# Mutations at the interface of a nanobody with CyaY

The target was CyaY, an iron-sulfur cluster assembly protein from Shewanella putrefaciens. The site lay mainly across its beta strands, extending onto neighbouring loops and a helical segment.

Target sequence: MAMTDTEFHQLADDMFQAIESAIETAIDEQDADVDIDASGNVLQLEFVDGSKIVINKQEPLHEIWVATRFGGYHFGFVEGKWLDGRNGGEFMPFVQDSILRQGGIKLSF

Starting nanobody (VHH) sequence: ELQLVESGGGLVQAGGSLTVSCAASGDIFEILMSGWSRQAPGKERELVAEIFLNGDTYYADTVKGRFTISRDNAKNTLYLQMNSLKPEDTAMYYCAALAESRSGRYFNHWGQGTQVTVSG

This is the structural model for those sequences.
Amino acid sequence: MAMTDTEFHQLADDMFQAIESAIETAIDEQDADVDIDASGNVLQLEFVDGSKIVINKQEPLHEIWVATRFGGYHFGFVEGKWLDGRNGGEFMPFVQDSILRQGGIKLSF
Amino acid sequence: ELQLVESGGGLVQAGGSLTVSCAASGDIFEILMSGWSRQAPGKERELVAEIFLNGDTYYADTVKGRFTISRDNAKNTLYLQMNSLKPEDTAMYYCAALAESRSGRYFNHWGQGTQVTVSG
Repeated sequence: MAMTDTEFHQLADDMFQAIESAIETAIDEQDADVDIDASGNVLQLEFVDGSKIVINKQEPLHEIWVATRFGGYHFGFVEGKWLDGRNGGEFMPFVQDSILRQGGIKLSF
Repeated sequence: ELQLVESGGGLVQAGGSLTVSCAASGDIFEILMSGWSRQAPGKERELVAEIFLNGDTYYADTVKGRFTISRDNAKNTLYLQMNSLKPEDTAMYYCAALAESRSGRYFNHWGQGTQVTVSG
């Protein structure tokens, strides 16, 4: 069966909530300096240098889109994992690495 | 309020060309990501092409070499040039964008679509 919109939102929200929780923990425990703004289907991180990572739910495609200063990326849910459509990399390791490279913050999931 | 309006769809013969446009309006400071998707009768919507703020592009394998995505940032307009059209390209074509408003808020929006029909 194809993924429903409800299933997509549940799975994507799980990812968004995990990122938000990890950022809150990094702020509390490591004094990480990052602003987080969640509005609708968009999650924005802003780092001390003014650069951003923007993560976006694309409901009609059942995808998560990501913009970093290094480029743009899209992830689909395939065989129980969120995978990059171009190279097959997993979403959460990608986000973890992107936040470390761009913001100097090491997240734990 | 962000609005996306597609135009330029129509009927075209196989082997022909067509350009569809997507005009973004509203309180827009910058479009970070935008792209085209399509939905044919009886099929799920599929991503066709994307363009990102840094100029990177993505194309689905089914359209590589035939379709070109581009943008005019001054007009907040996204384009899809479709060449060597096939009957299999028949679909409703939708644009989507992730944009930053002048107040710094981010918005994700989809257009209502423009029909492309390839006969022959």

All structures and outcomes were computed, and none was measured experimentally. Residues were numbered sequentially along each chain, without an antibody scheme. Every mutation was made in the binder, on the best design so far (the current lead).

## 1. Methionine 33 to aspartate

Met33 in CDR1 rested against target Trp65. Its mutation to aspartate was flagged as probably neutral for predicted affinity. Asp33 only grazed the ring, while binder Leu47 and Phe52 gained contacts that may have compensated. The starting design remained the lead.

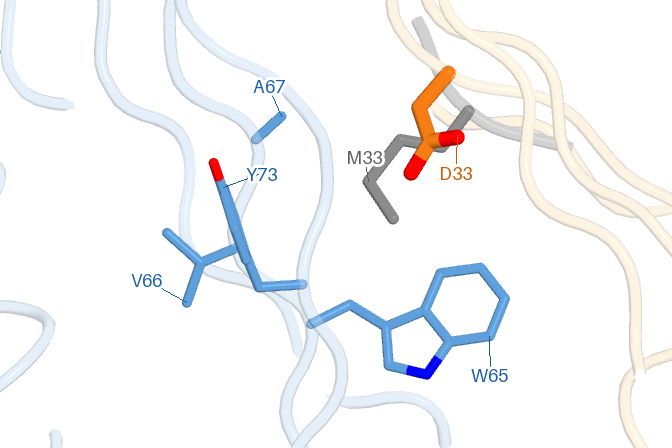
Methionine 33 (gray) to aspartate (orange), with target Trp65, Ala67 and Tyr73 in blue. Each close-up shows one of several predicted models, with close polar atoms joined by dashes; the text follows the consensus of the predictions, so the two can differ.

## 2. Methionine 33 to aspartate and asparagine 108 to tyrosine

The same mutation was paired with tyrosine in place of CDR3 Asn108, which had hydrogen-bonded to target Asn56, Gln58 and the Lys57 backbone. The pair registered as a predicted regression from the current lead. Of those partners, Tyr108 kept only Gln58. Since Asp33 alone had been neutral, the bulky tyrosine was the likelier cause.

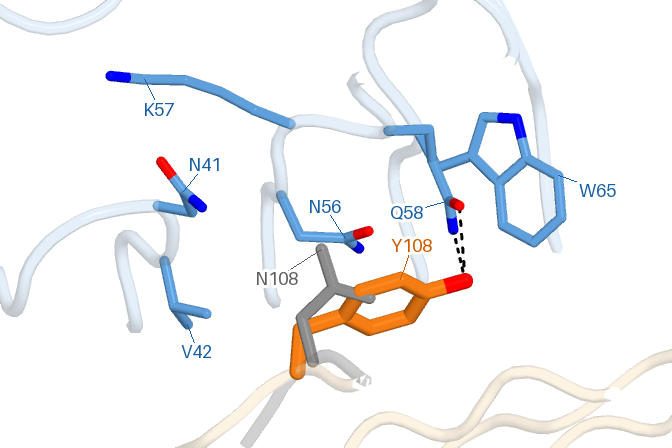
Asparagine 108 to tyrosine, with target Asn56, Lys57 and Gln58.

## 3. Aspartate 56 to asparagine and tyrosine 106 to phenylalanine

Binder Asp56 in CDR2 had no stable partner, whereas Tyr106 in CDR3 lay against target Gln44, Lys52 and Val54. Set against the current lead, the mutant was indistinguishable in predicted binding. Phe106 kept those contacts, and the new asparagine merely brushed target Phe70. The tyrosine hydroxyl appeared dispensable.

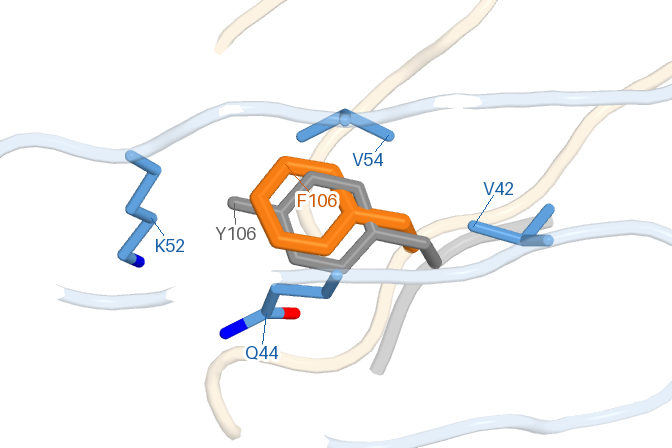
Tyrosine 106 to phenylalanine, with target Gln44, Lys52 and Val54.

## 4. Tyrosine 106 to leucine

Leucine replaced the ring that covered target Gln44, Lys52 and Val54. Assessed against the target, the mutant showed essentially no change in computed affinity. Leu106 exchanged target Lys52 for Val42 and kept the rest, suggesting that an aliphatic side chain could also cover this patch.

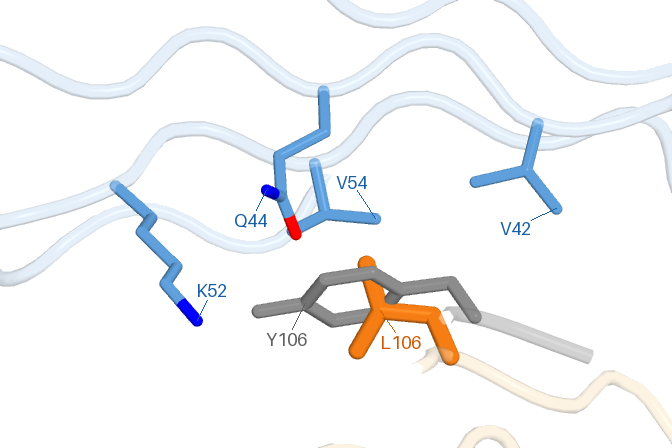
Tyrosine 106 to leucine, with target Val42, Gln44, Lys52 and Val54.

## 5. Glutamate 50 to threonine and asparagine 108 to valine

Glu50 in CDR2 touched target Trp65 and His74 near the similarly charged Glu63, while binder Asn108 bonded to target Asn56, Lys57 and Gln58. The mutations left the modelled hold slightly tighter, and this mutant became the lead.

Thr50 hydrogen-bonded to target His74, and Val108 settled against target Asn41, Val42 and Asn56. Relief of charge repulsion may have offset the lost hydrogen bonds, but neither mutation was tested alone.

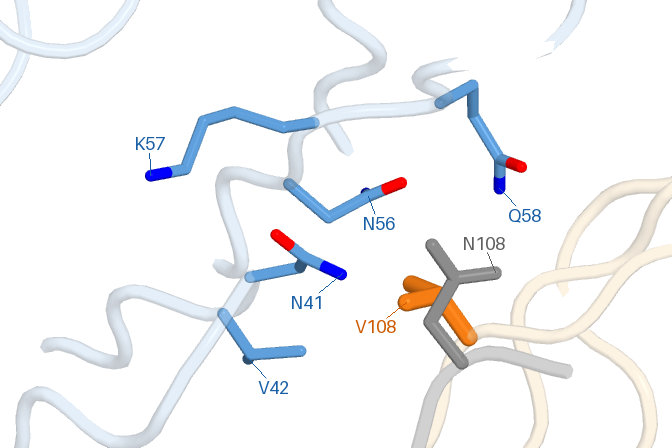
Asparagine 108 to valine, with target Asn41, Val42 and Asn56.

## 6. Valine 108 to glutamine

Val108 sat against target Asn41, Val42 and Asn56. Versus the current lead, the glutamine mutant was predicted to bind worse. Gln108 gave up that packing for hydrogen bonds to target Gln58 and the Lys57 backbone. These perhaps did not repay the cost of ordering a longer, flexible side chain.

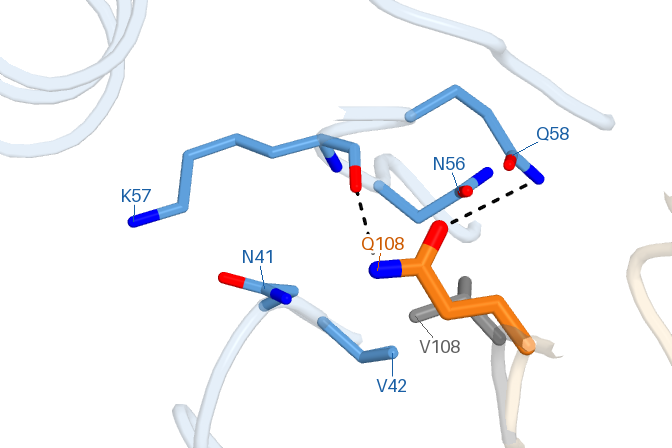
Valine 108 to glutamine, with target Asn56, Lys57 and Gln58.

## 7. Methionine 33 to alanine

In this lead, Met33 contacted target Trp65, Gly72 and Tyr73. Shortening it to alanine was flagged as making little difference to expected affinity. Ala33 retained only Trp65, while salt bridges joined binder Asp56 to target Arg86 and binder Arg105 to target Asp37. Methionine again seemed replaceable, although the lead kept it.

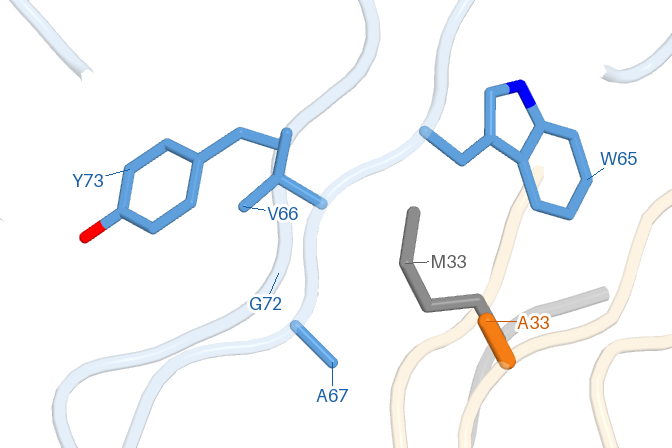
Methionine 33 to alanine, with target Trp65, Gly72 and Tyr73.

## 8. Threonine 50 to glutamate, phenylalanine 52 to asparagine and leucine 53 to serine

In CDR2, Thr50 contacted target Trp65 and His74, Phe52 lay against target Gly72, His74 and Arg86, and Leu53 had no lasting contact. The combination registered as a predicted improvement and became the lead.

The restored Glu50 hydrogen-bonded to target His74 and formed a salt bridge with target Arg86. Asn52 stayed on target Gly72, and Ser53 remained free. Removing the phenyl ring may have let the glutamate reach the arginine, although the individual contributions were unresolved.

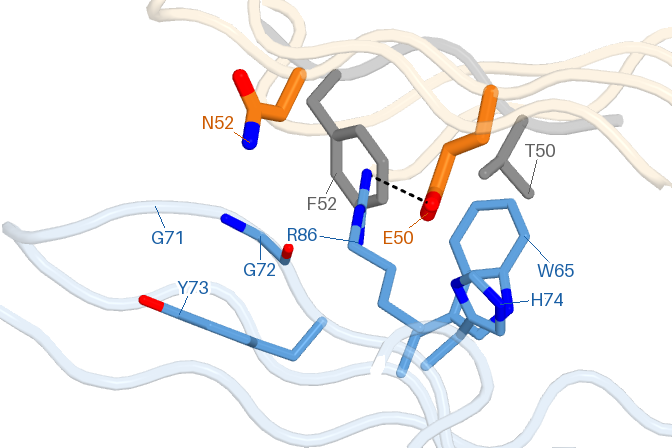
Phenylalanine 52 to asparagine and threonine 50 to glutamate, with target Gly72, His74 and Arg86.

## 9. Valine 108 to asparagine

Val108 now touched only target Asn56. Set against the current lead, the asparagine mutant was superior in predicted binding and was carried forward. Asn108 hydrogen-bonded to target Gln58, as the unfavourable glutamine had, so the bond apparently paid off from a compact side chain. With positions 50 and 108 restored, the net gain so far rested on Asn52 and Ser53 together.

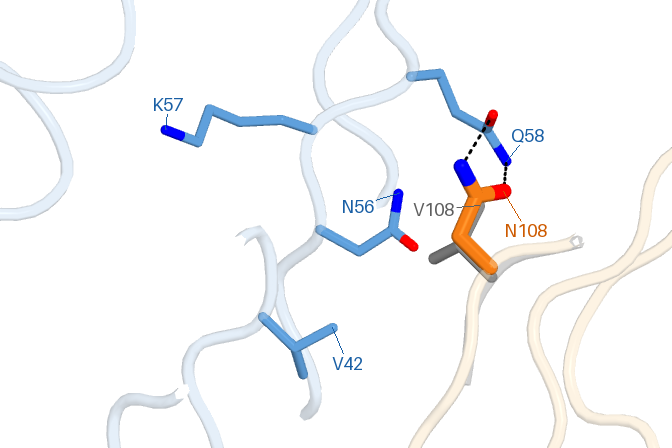
Valine 108 to asparagine, with target Asn56 and Gln58.

## 10. Asparagine 108 to tyrosine

Asn108, bonded to target Gln58, was next changed to tyrosine on its own. The mutation was flagged for a large predicted loss of affinity. Tyr108 reached target Asn41, Val42 and the Lys57 backbone but left Gln58, and binder Leu32 and Met33 lost contacts. The ring probably could not fit without disturbing the wider interface.

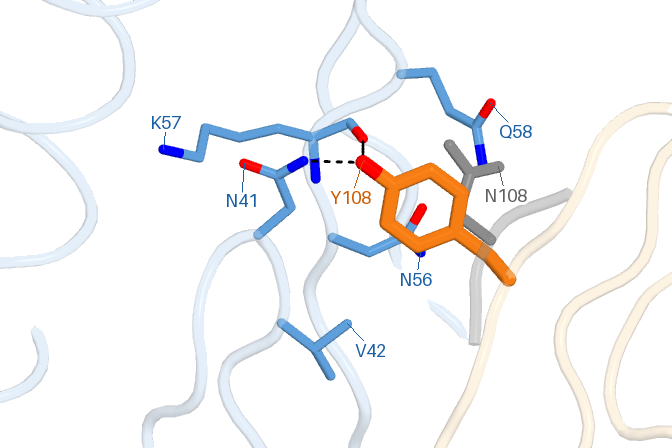
Asparagine 108 to tyrosine, with target Asn41, Val42, Lys57 and Gln58.

## 11. Glycine 35 to leucine and asparagine 108 to threonine

Gly35 in CDR1 scarcely reached target Trp65, and Asn108 bonded to target Gln58. Evaluated against the target, the mutant showed no appreciable change in computed affinity and was not retained. The binder shifted, both new residues met target Trp65, and Thr108 kept the Gln58 bond. New packing may have balanced the contacts lost by binder Leu32 and Met33.

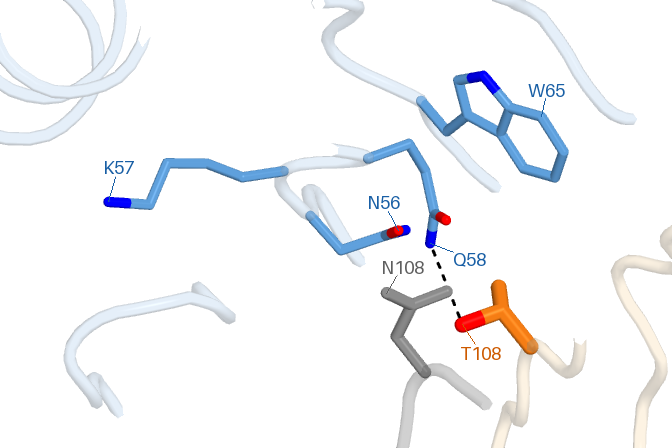
Asparagine 108 to threonine, with target Gln58 and Trp65.

## 12. Serine 34 to isoleucine, asparagine 52 to tyrosine and asparagine 108 to threonine

Ser34 in CDR1 skimmed target Trp65, Asn52 touched target Gly72, and Asn108 bonded to target Gln58. Versus the current lead, the mutant was predicted to bind far worse.

Ile34 found no stable partner, Tyr52 added target His74 and Arg86, and Thr108 kept its bond. Binder Leu32 and Met33 lost target Ala67. Because threonine had been tolerated alongside Leu35, added bulk at 34 or 52 was the more plausible cause.

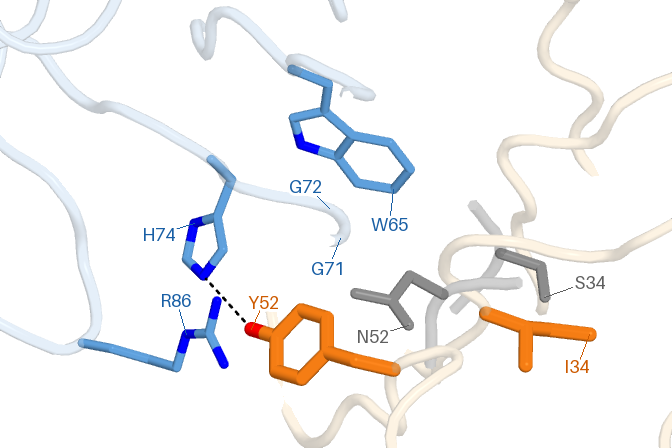
Asparagine 52 to tyrosine and serine 34 to isoleucine, with target Trp65, Gly72, His74 and Arg86.

## 13. Asparagine 52 to phenylalanine and asparagine 108 to tyrosine

Aromatic residues replaced the asparagines that contacted target Gly72 and Gln58. The pair was flagged for a large drop in expected affinity. Each new residue kept its predecessor's partner, but binder Met33 lost target Ala67 and Tyr73. Tyr108 alone had been very costly, so the effect of Phe52 could not be judged.

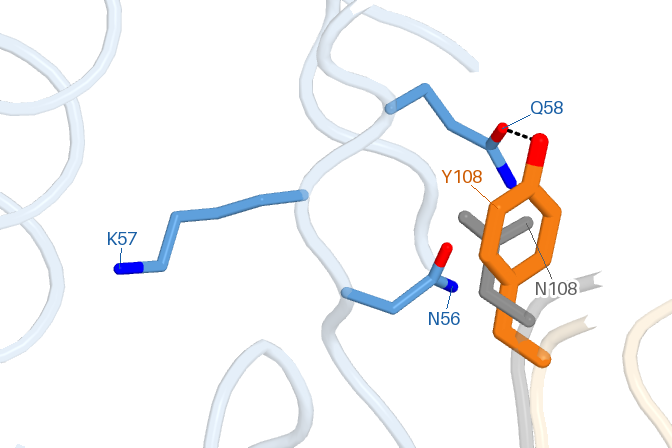
Asparagine 108 to tyrosine, with target Asn56, Lys57 and Gln58.

## 14. Glutamate 30 to aspartate

Glu30 in CDR1 made no persistent contact with the target. The aspartate mutant registered no predicted change from the current lead, which was kept. Asp30 was equally unengaged, and preserving the charge outside the interface probably mattered little.

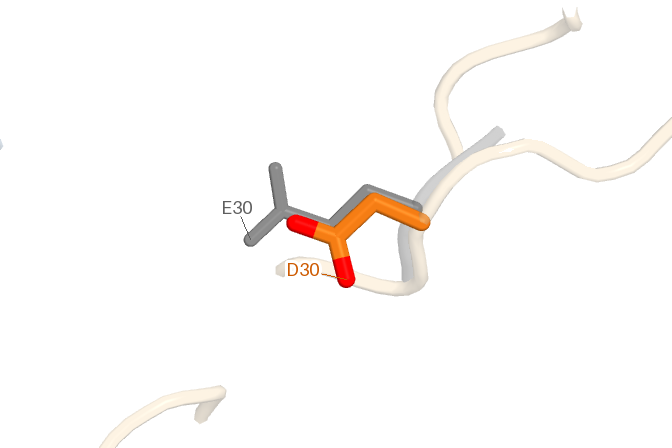
Glutamate 30 to aspartate, with no target residue close enough to draw.

## 15. Leucine 98 to lysine

Leu98 in CDR3 nestled against target Val54 and Asn56. Set against the current lead, the lysine mutant was far inferior in predicted binding. It could not be placed reliably on the target, so its contacts were unknown. Burying a charge against the nonpolar valine was a plausible penalty.

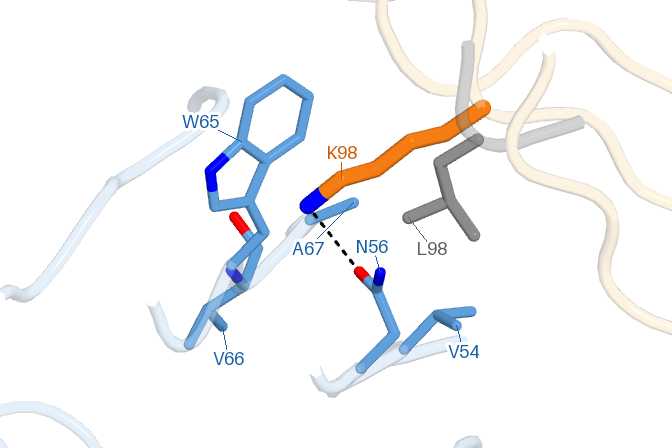
Leucine 98 to lysine, with target Val54, Asn56 and Trp65.

## 16. Serine 101 to threonine

Ser101 in CDR3 had no consistent target partner. Assessed against the target, the threonine mutant showed a gain in computed affinity and became the lead. Thr101 also lacked a partner, although binder Asn108 and Trp110 gained packing against target Asn56 and Gln58, respectively. Direct contacts did not explain the gain; the branched side chain may have steadied the loop.

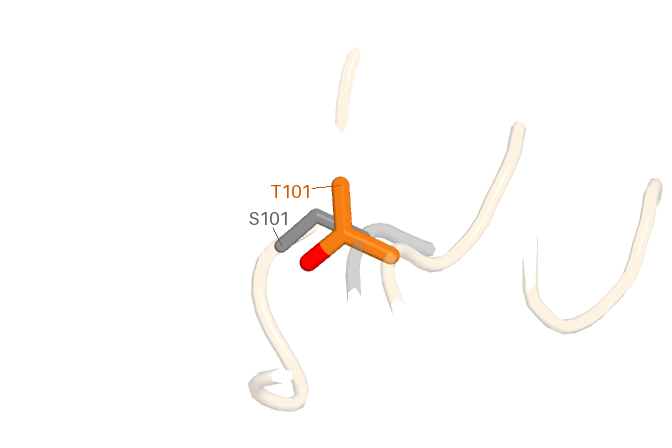
Serine 101 to threonine, with no target residue close enough to draw.

## 17. Glycine 35 to tryptophan and tyrosine 106 to methionine

Gly35 lightly touched target Trp65, while Tyr106 covered target Gln44, Lys52 and Val54 and hydrogen-bonded to the lysine. The mutations left the modelled hold far looser than that of the current lead.

Trp35 pressed against target Gln58 and Trp65, Met106 lost target Lys52, and binder Leu32 and Met33 lost contacts. Leu106 had earlier given up that lysine without penalty, so crowding by tryptophan was suspected, though not isolated.

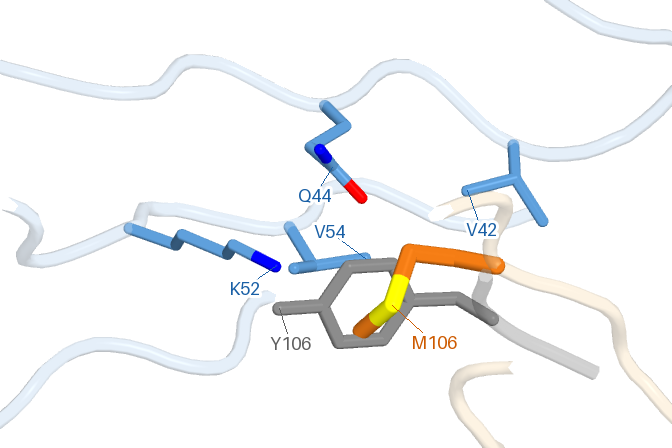
Tyrosine 106 to methionine, with target Gln44, Lys52 and Val54.

## Final design

The best design was mutant 16, which was predicted to bind far better than the start. It carried phenylalanine 52 to asparagine, leucine 53 to serine and serine 101 to threonine.

Final sequence: ELQLVESGGGLVQAGGSLTVSCAASGDIFEILMSGWSRQAPGKERELVAEINSNGDTYYADTVKGRFTISRDNAKNTLYLQMNSLKPEDTAMYYCAALAETRSGRYFNHWGQGTQVTVSG

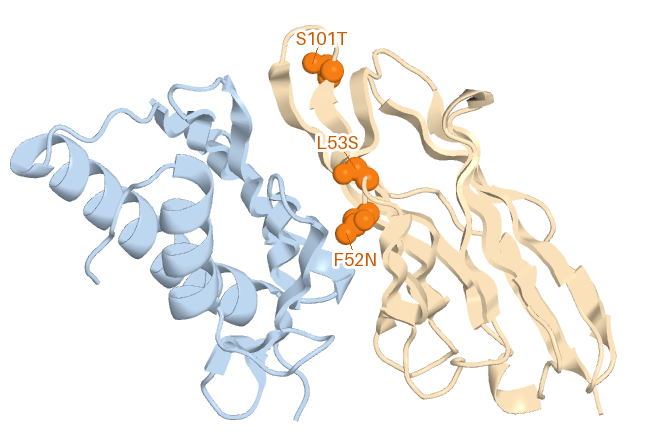
The final complex, with the target in pale blue, the binder in pale orange and the side chains that differ from the start as orange spheres.

## What the predictions favoured

In CDR3, the predictions favoured nonpolar Leu98 and a hydrophobic side chain at 106, aromatic or not, over target Val54. Position 108 suited a compact residue, preferably asparagine bonded to target Gln58, and threonine was preferred to serine at 101. In CDR2, small polar residues at 52 and 53 were favoured as a pair, with Glu50 bridging to target Arg86.

Other contacts supported the modelled interface but were never varied. Binder Glu100 paired with target Lys52, binder Tyr58 lay against target His74 and Arg86, and framework Arg45, Leu47 and Trp110 covered the patch around target Pro60 and Leu61. Binder positions 30 and 33 tolerated the substitutions tried.

The clearest choices to avoid were lysine at 98 and tyrosine or glutamine at 108. Tryptophan at 35, isoleucine at 34 and aromatic residues at 52 were suspect only from combined mutations. Large side chains often won local contacts while CDR1 lost its packing around target Ala67, and the predictions generally favoured residues that left that packing intact.